Engineer: How does a small protein hold a surface where oily side chains lie beside charged ones, burying the first without stranding the second? The target is a methyltransferase domain protein from Caulobacteraceae.

Its sequence is: MRALQDIQGLKFPDDYVIRHFYKTGLHNRKGHVLEVGCAAGNNLMLYADYGWQVTGVDILPEALAQARHNLGPDATLIEASADDGLPAGITQPVDVVLLPNVLCYLRDEGVAALAKAVCAHAAPGASLFVRTRLIDDYRYSKGEPAGPDSFILDTVETGEAGLFHRFYSRDALVDLITGAFGVVNPSIFHIRFDNHQAGQLIANNSDLVIWGEMAS

The starting 90-residue minibinder is: MDVEIVVVYRDDVELLSLEVEVKEEDDKVKIKAKAKFKNLESGEEYEREAEIEVEKSEGVRYIYAFGDDGELDVVVFSENGRPVGFVSAS

In silico complex, binder last:
Amino acid sequence: MRALQDIQGLKFPDDYVIRHFYKTGLHNRKGHVLEVGCAAGNNLMLYADYGWQVTGVDILPEALAQARHNLGPDATLIEASADDGLPAGITQPVDVVLLPNVLCYLRDEGVAALAKAVCAHAAPGASLFVRTRLIDDYRYSKGEPAGPDSFILDTVETGEAGLFHRFYSRDALVDLITGAFGVVNPSIFHIRFDNHQAGQLIANNSDLVIWGEMAS
Amino acid sequence: MDVEIVVVYRDDVELLSLEVEVKEEDDKVKIKAKAKFKNLESGEEYEREAEIEVEKSEGVRYIYAFGDDGELDVVVFSENGRPVGFVSAS
Repeated sequence: MRALQDIQGLKFPDDYVIRHFYKTGLHNRKGHVLEVGCAAGNNLMLYADYGWQVTGVDILPEALAQARHNLGPDATLIEASADDGLPAGITQPVDVVLLPNVLCYLRDEGVAALAKAVCAHAAPGASLFVRTRLIDDYRYSKGEPAGPDSFILDTVETGEAGLFHRFYSRDALVDLITGAFGVVNPSIFHIRFDNHQAGQLIANNSDLVIWGEMAS
Repeated sequence: MDVEIVVVYRDDVELLSLEVEVKEEDDKVKIKAKAKFKNLESGEEYEREAEIEVEKSEGVRYIYAFGDDGELDVVVFSENGRPVGFVSAS
């Protein structure tokens, strides 16, 4: 059993990943969870603690080293970009797909490729979780335009300067999730908050969380 | 018992008050949370209560309380940061 101080990176699951897990009954069953953009595995640790098979994909090898430390030897961890869908080595079927804070870093072609791959890996009735930034988030338009609702950010305060970022309207995101990902009857949460960081107020953070069962 | 309480809620709901009672018994820990919220769109005030019991052998270190969508969700974490209980009240 891990002590809290032994966990590398983020120590707790995303607050809405926690909500999704319990409110959809995932704590009462076993299965296979895939997270794309898994970072150090904070969300996957929730599932692993409940006996789920866990698979994480991330582009950053240092994040995956932290995830290996946190999750132990039984986790499947794959270094890959999501721009071309999903890498080889993911056991099918997948019962849960977590896409927290990852779609915003993908161009539309990458999102389409990911949606197709996710649908091909998903079990019938698999649960999808998505969290991403909306067009009313304060970062919108802060940087060079890079396509529709897309920018190369200049926000150094978040460490995102130089990164491609695609923002979503609520309707565009709902259309993507119910269309390309095939989610039926989604649960939807708009999260708006102000962040106090280093004595500075960073206002108008805006996310949408969507989850639901895929009609595969 | 050394317990941290973390409250998470949406920006369309205001937390007006929160009371959390933690009662240690022989082999279990009883947790009772009572929260009062205000829906900022409608102006309606409402209360929610949640109760949960967890095994004492796991310990209790953190309690997350979520107040949104008309519900109060409570997640209980052990000393090792592992979730050991969940309850939802509407």

Analyst: The binder lays its strands against the target's hydrophobic Phe12, Ile18 and Tyr22, and offers carboxylates to target Arg19 and Lys23. All structures and binding effects here are predictions, and experiments might show otherwise. Each design modifies the template, meaning the best binder so far.

Engineer: Binder Gly85 only grazes target Tyr22. Is Gly85Val favourable or unfavourable for binding?

Analyst: Unfavourable, by prediction. The variant has no reliable placement on the target. Perhaps this strand position lacks room for a branched side chain.

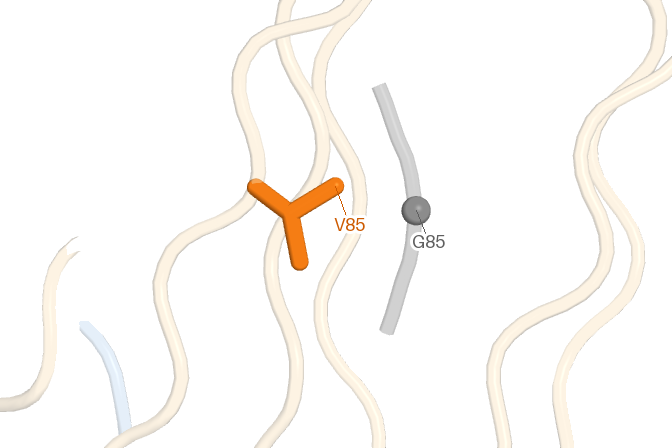
Gly85Val is laid onto the template's pose, old side chain gray and new orange, with no target residue, otherwise blue, near enough to draw. In every panel, a dashed line is a polar contact in that particular model; the text counts only contacts that most of the models share.

Engineer: Binder Glu71 forms a salt bridge with target Lys23, and binder Arg82 with target Asp49, beside Met1 and Arg2. Is Glu71Gln/Arg82Ser a stronger binder than the template?

Analyst: No, it is predicted to be equivalent. Both bridges become hydrogen bonds, and binder Asp68 loses its bond to target Tyr16. Neutral polar partners may suffice.

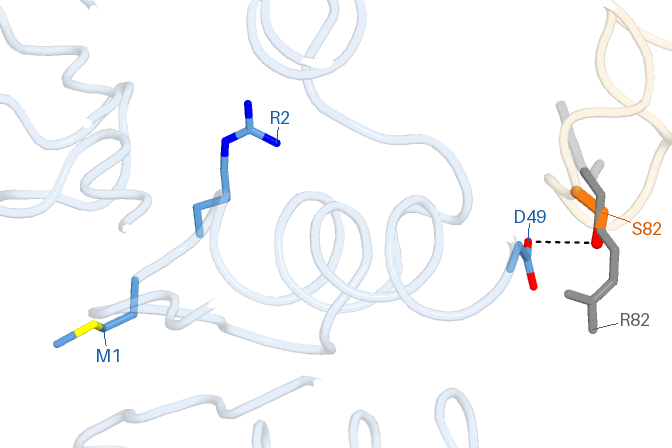
Arg82Ser is shown with target Met1, Arg2 and Asp49.

Engineer: Binder Asn80 rests against target Met1 and Arg2. Should I expect Asn80Gln to leave binding intact, or change it?

Analyst: Expect it to stay intact. Gln80 finds no lasting partner, and binder Phe66 leaves target Arg19, so those contacts seem dispensable here.

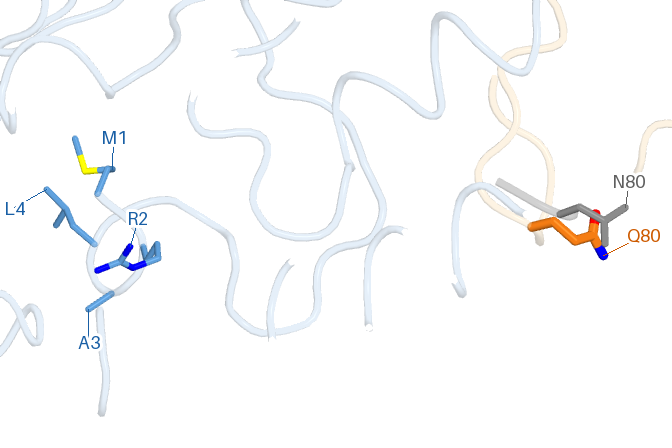
Asn80Gln is shown with target Met1, Arg2, Ala3 and Leu4.

Engineer: Binder Tyr64 brushes target Phe12, while binder Pro83 nestles among target Tyr22, Leu46 and Tyr50. What is the expected affinity change for Tyr64Val/Pro83Leu?

Analyst: A predicted decrease, with no dependable bound arrangement. Proline's compact ring may suit that hydrophobic patch, but either substitution could be responsible.

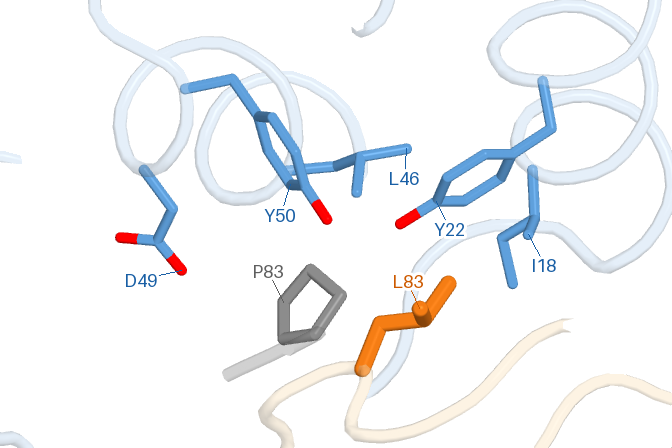
Pro83Leu is shown with target Ile18, Tyr22, Leu46, Asp49 and Tyr50.

Engineer: Binder Asp11, in a loop, lies against target Arg192. State whether Asp11Gln is favourable or unfavourable.

Analyst: Neither; it looks neutral in the prediction. Gln11 merely skims target His190, suggesting that the arginine contact adds little in this template.

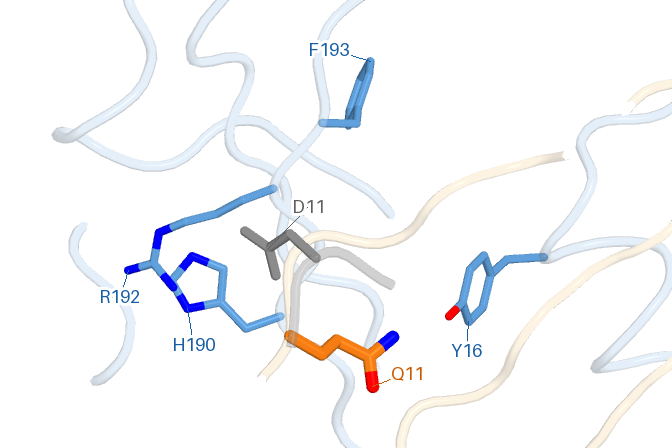
Asp11Gln is shown with target Tyr16, His190, Arg192 and Phe193.

Engineer: Pro83Met alone replaces the ring touching target Tyr22, Leu46 and Tyr50. Is this design a stronger binder?

Analyst: No, it is modelled as weaker, and its docking is uncertain. Methionine is also hydrophobic, so proline's shape or its restraint on the loop probably matters.

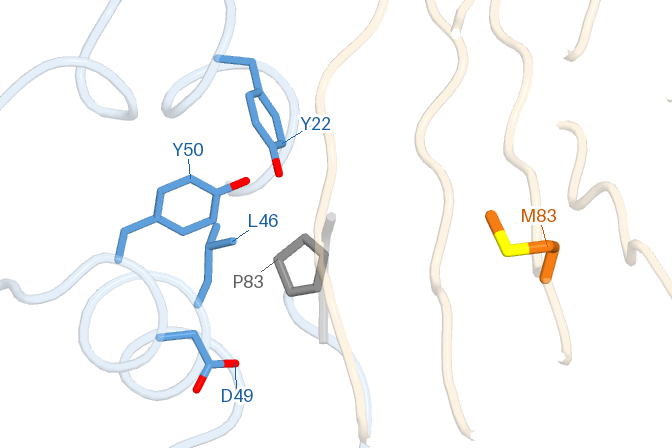
Pro83Met is laid onto the template's pose beside target Tyr22, Leu46, Asp49 and Tyr50.

Engineer: Binder Arg82 pairs with target Asp49, and binder Ser88 hydrogen-bonds to target Lys23. Should I expect Arg82Tyr/Ser88Trp to preserve binding, or change it?

Analyst: Expect a change for the worse. No convincing complex emerges. Bulky aromatics may fit poorly beside these charged partners, though the two effects cannot be separated.

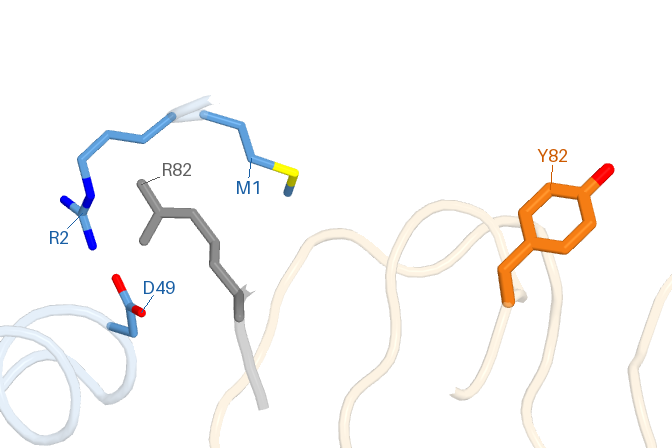
Arg82Tyr is laid onto the template's pose beside target Met1, Arg2 and Asp49.

Engineer: Binder Arg10 lightly touches target Tyr16, Phe189 and His190, while binder Gly67 has no stable target contact. What affinity change is expected for Arg10Ser/Gly67Ile?

Analyst: A predicted increase, so both enter the template. Ser10 only grazes target His190, Ile67 finds no partner, and binder Asp68 loses its hydrogen bond to target Tyr16. The contacts do not explain the gain, although replacing glycine might steady the strand.

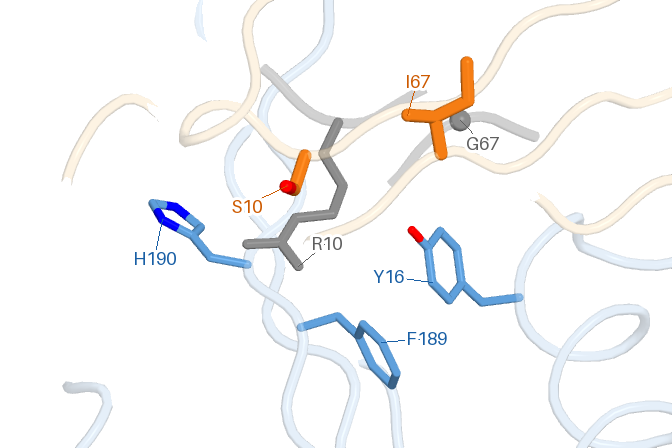
Arg10Ser/Gly67Ile is shown with target Tyr16, Phe189 and His190.

Engineer: Binder Asp68 makes a salt bridge to target Arg19 and touches target Phe189. Is Asp68Tyr favourable or unfavourable?

Analyst: Favourable, as computed, and it is carried forward. Tyr68 lies against target Arg19, and binder Asp73 loses its bridge to target Lys23. Binder Asn80 and Gly81 gain backbone hydrogen bonds with target Arg2, so the benefit may be indirect.

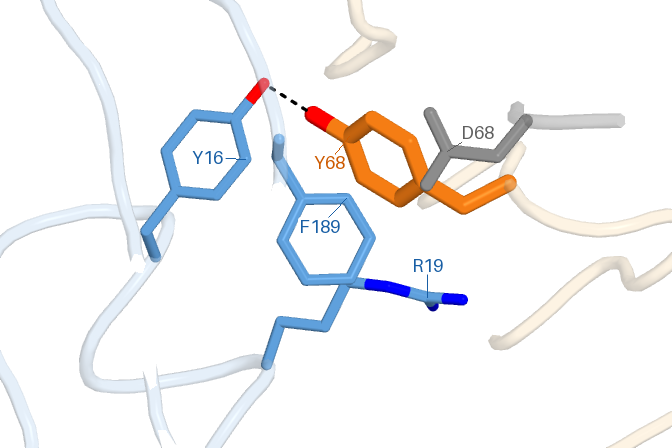
Asp68Tyr is shown with target Tyr16, Arg19 and Phe189.

Engineer: Binder Glu79 scarcely reaches target Leu4, and binder Pro83 now sits against target Leu46, Asp49 and Tyr50. Does Glu79Ile/Pro83Val bind more strongly than the template?

Analyst: No, it is predicted to be far weaker, with no trustworthy placement. That fits a need for proline, though Ile79 may contribute.

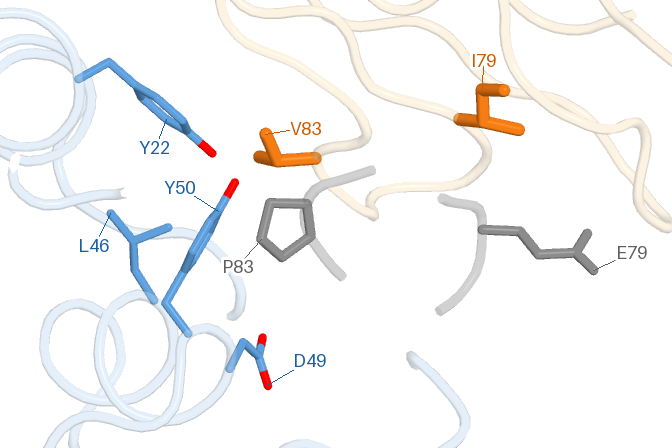
Glu79Ile/Pro83Val is laid onto the template's pose beside target Tyr22, Leu46, Asp49 and Tyr50.

Engineer: Binder Val8, on the first strand, contacts target Asp15 and Tyr16. Should Val8Lys leave binding intact, or change it?

Analyst: Leave it intact, by prediction, so valine stays. Lysine gains a salt bridge to target Asp15 but gives up the Tyr16 contact, possibly an even trade.

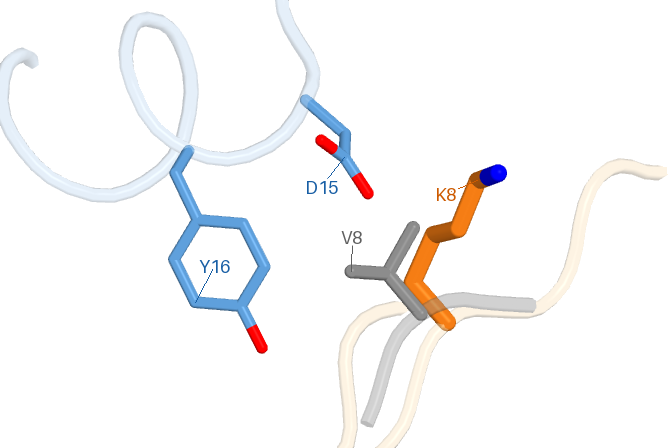
Val8Lys is shown with target Asp15 and Tyr16.

Engineer: Binder Ala65 has no persistent target contact, and binder Tyr68 leans on target Arg19. What is the expected affinity change for Ala65Ile/Tyr68Asp?

Analyst: A large predicted increase, making this the template. Asp68 regains its bridge to target Arg19, and binder Asp69 and Glu71 add bridges to target Lys23 and Arg19, respectively. Only Ile65 distinguishes this design from the Arg10Ser/Gly67Ile template, which points to it as the cause. Lacking a steady target contact, it may support the sheet.

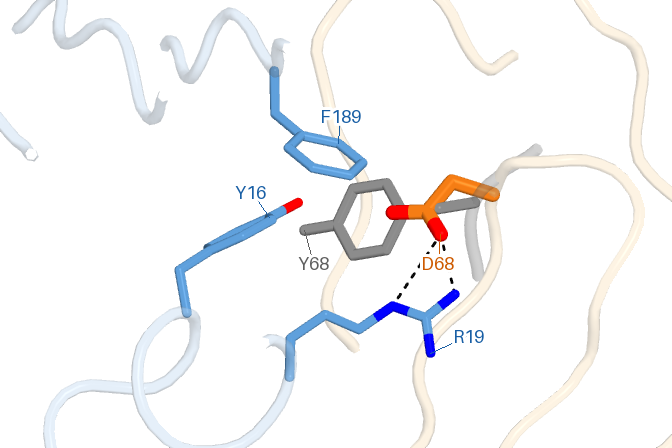
Tyr68Asp is shown with target Tyr16, Arg19 and Phe189.

Engineer: Binder Tyr9 makes only glancing contact with target Tyr16. State whether Tyr9Val is favourable or unfavourable.

Analyst: Strongly unfavourable, as modelled. Valine keeps that light touch, but binder Ser10 and Asp11 lose backbone hydrogen bonds to target Tyr16 and His190. The tyrosine probably holds this loop in position.

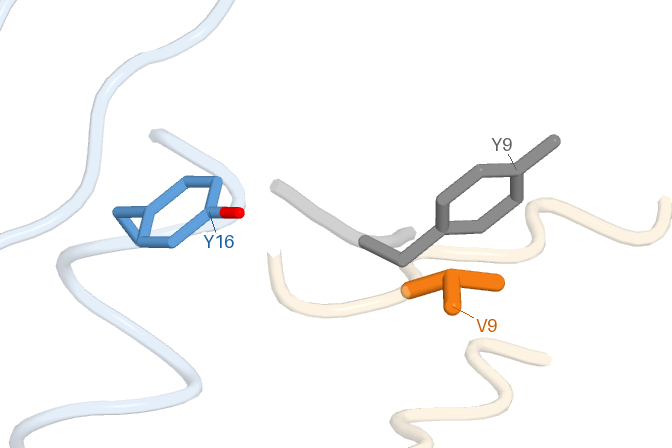
Tyr9Val is shown with target Tyr16.

Engineer: Binder Tyr62, on a strand, presses against target Leu4 and Phe12. Is Tyr62Val a stronger binder?

Analyst: Yes, it is predicted to be stronger and becomes the template. Valine keeps only the Phe12 contact, so added packing is no explanation. Its preference for strands may help.

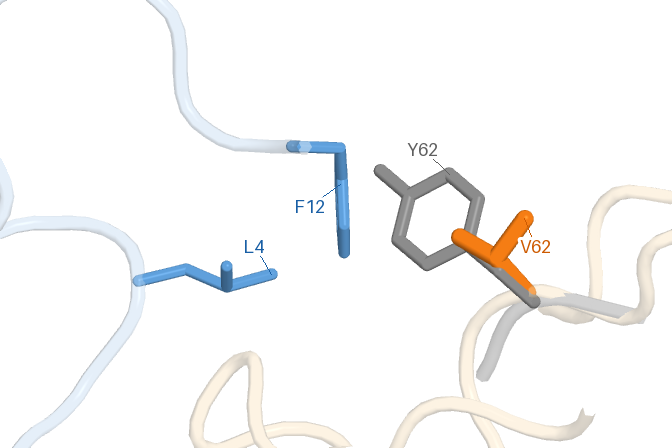
Tyr62Val is shown with target Leu4 and Phe12.

Engineer: Binder Ser10 touches target Phe189 and has a backbone hydrogen bond with target Tyr16, as binder Gly81 does with target Arg2. Should Ser10Gly/Gly81Ala leave binding intact, or change it?

Analyst: Expect it to stay intact, and the template stands. Both bonds survive. Gly10 loses target Phe189 while Ala81 reaches target Phe12, perhaps balancing out.

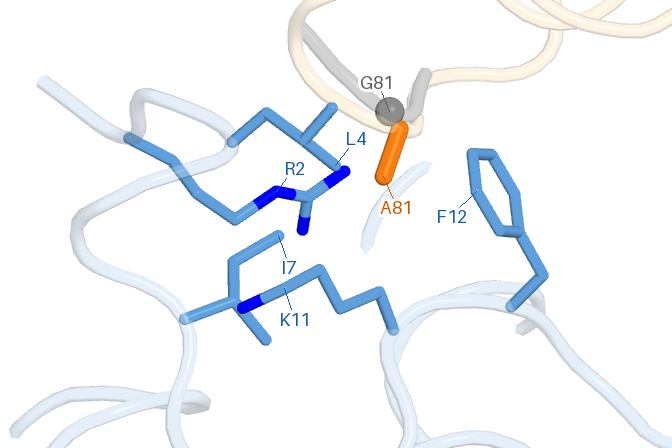
Gly81Ala is shown with target Arg2, Leu4, Ile7, Lys11 and Phe12.

Engineer: Binder Val8 touches target Asp15 and Tyr16. Binder Asp11 now bridges to target Arg192 and bonds backbone to backbone with target His190. What affinity change is expected for Val8Ala/Asp11Pro?

Analyst: A large predicted decrease. Both new residues hardly reach the target, and binder Ser10 loses its bond to target Tyr16. Proline lacks an amide hydrogen and could disrupt backbone pairing, though the smaller alanine may also cost packing.

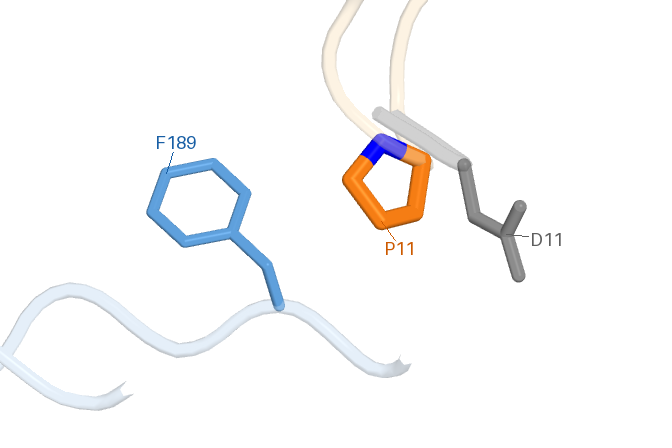
Asp11Pro is shown with target Phe189, the old binder laid onto the new pose.

Engineer: Binder Gly81 has that backbone bond with target Arg2. Is Gly81Glu favourable or unfavourable?

Analyst: Unfavourable, by prediction. Glutamate meets target Leu10, Lys11 and Phe12, but both it and binder Asn80 lose their backbone bonds to target Arg2. Alanine was tolerated in a paired substitution, so greater size or charge may shift the loop.

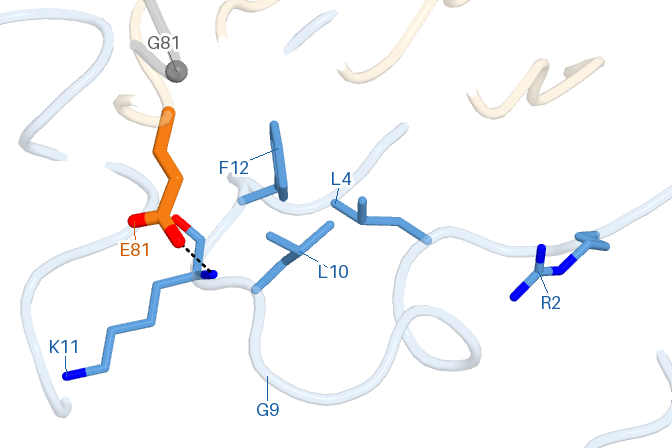
Gly81Glu is shown with target Arg2, Leu4, Gly9, Leu10, Lys11 and Phe12.

Engineer: Which design is best overall?

Analyst: Arg10Ser/Tyr62Val/Ala65Ile/Gly67Ile, predicted to bind far better than the start.

Its sequence is: MDVEIVVVYSDDVELLSLEVEVKEEDDKVKIKAKAKFKNLESGEEYEREAEIEVEKSEGVRVIYIFIDDGELDVVVFSENGRPVGFVSAS

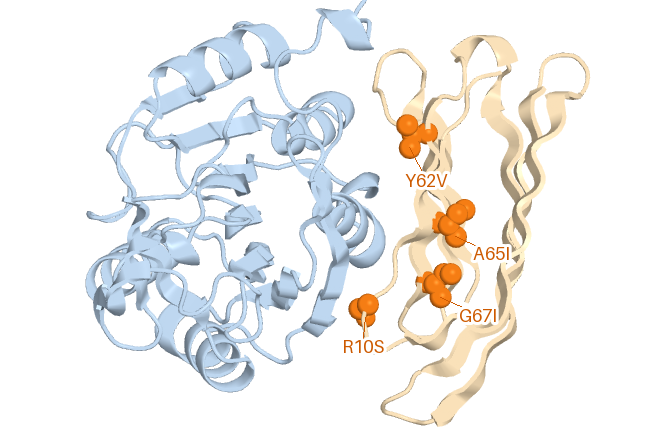
The final complex shows the target in pale blue and the binder in pale orange, with side chains that differ from the start as orange spheres.

Engineer: What does this target want from a binder?

Analyst: The predictions favour a sheet with a hydrophobic patch and an acidic edge. Binder Val62, Tyr64, Phe66, Val75, Phe77 and Phe86 cover target Phe12, Ile18 and Tyr22. Binder Asp68, Asp69, Glu71 and Asp73 meet target Arg19 and Lys23, although not every charge seems necessary. Beta-branched residues are favoured at binder positions 62 and 65, and possibly 67, whose substitution is never seen alone.

In the binder's loops, the predictions favour keeping Tyr9, the backbone hydrogen bonds at positions 10 and 11, a small residue at 81, and Pro83 against target Leu46 and Tyr50. They argue against replacing that proline, putting valine at 85 or glutamate at 81, and making the paired substitutions Arg82Tyr/Ser88Trp or Val8Ala/Asp11Pro. They also caution against judging a residue by its contacts alone, since binder Tyr9 and Ile65 appear to matter greatly while making little or no contact with the target.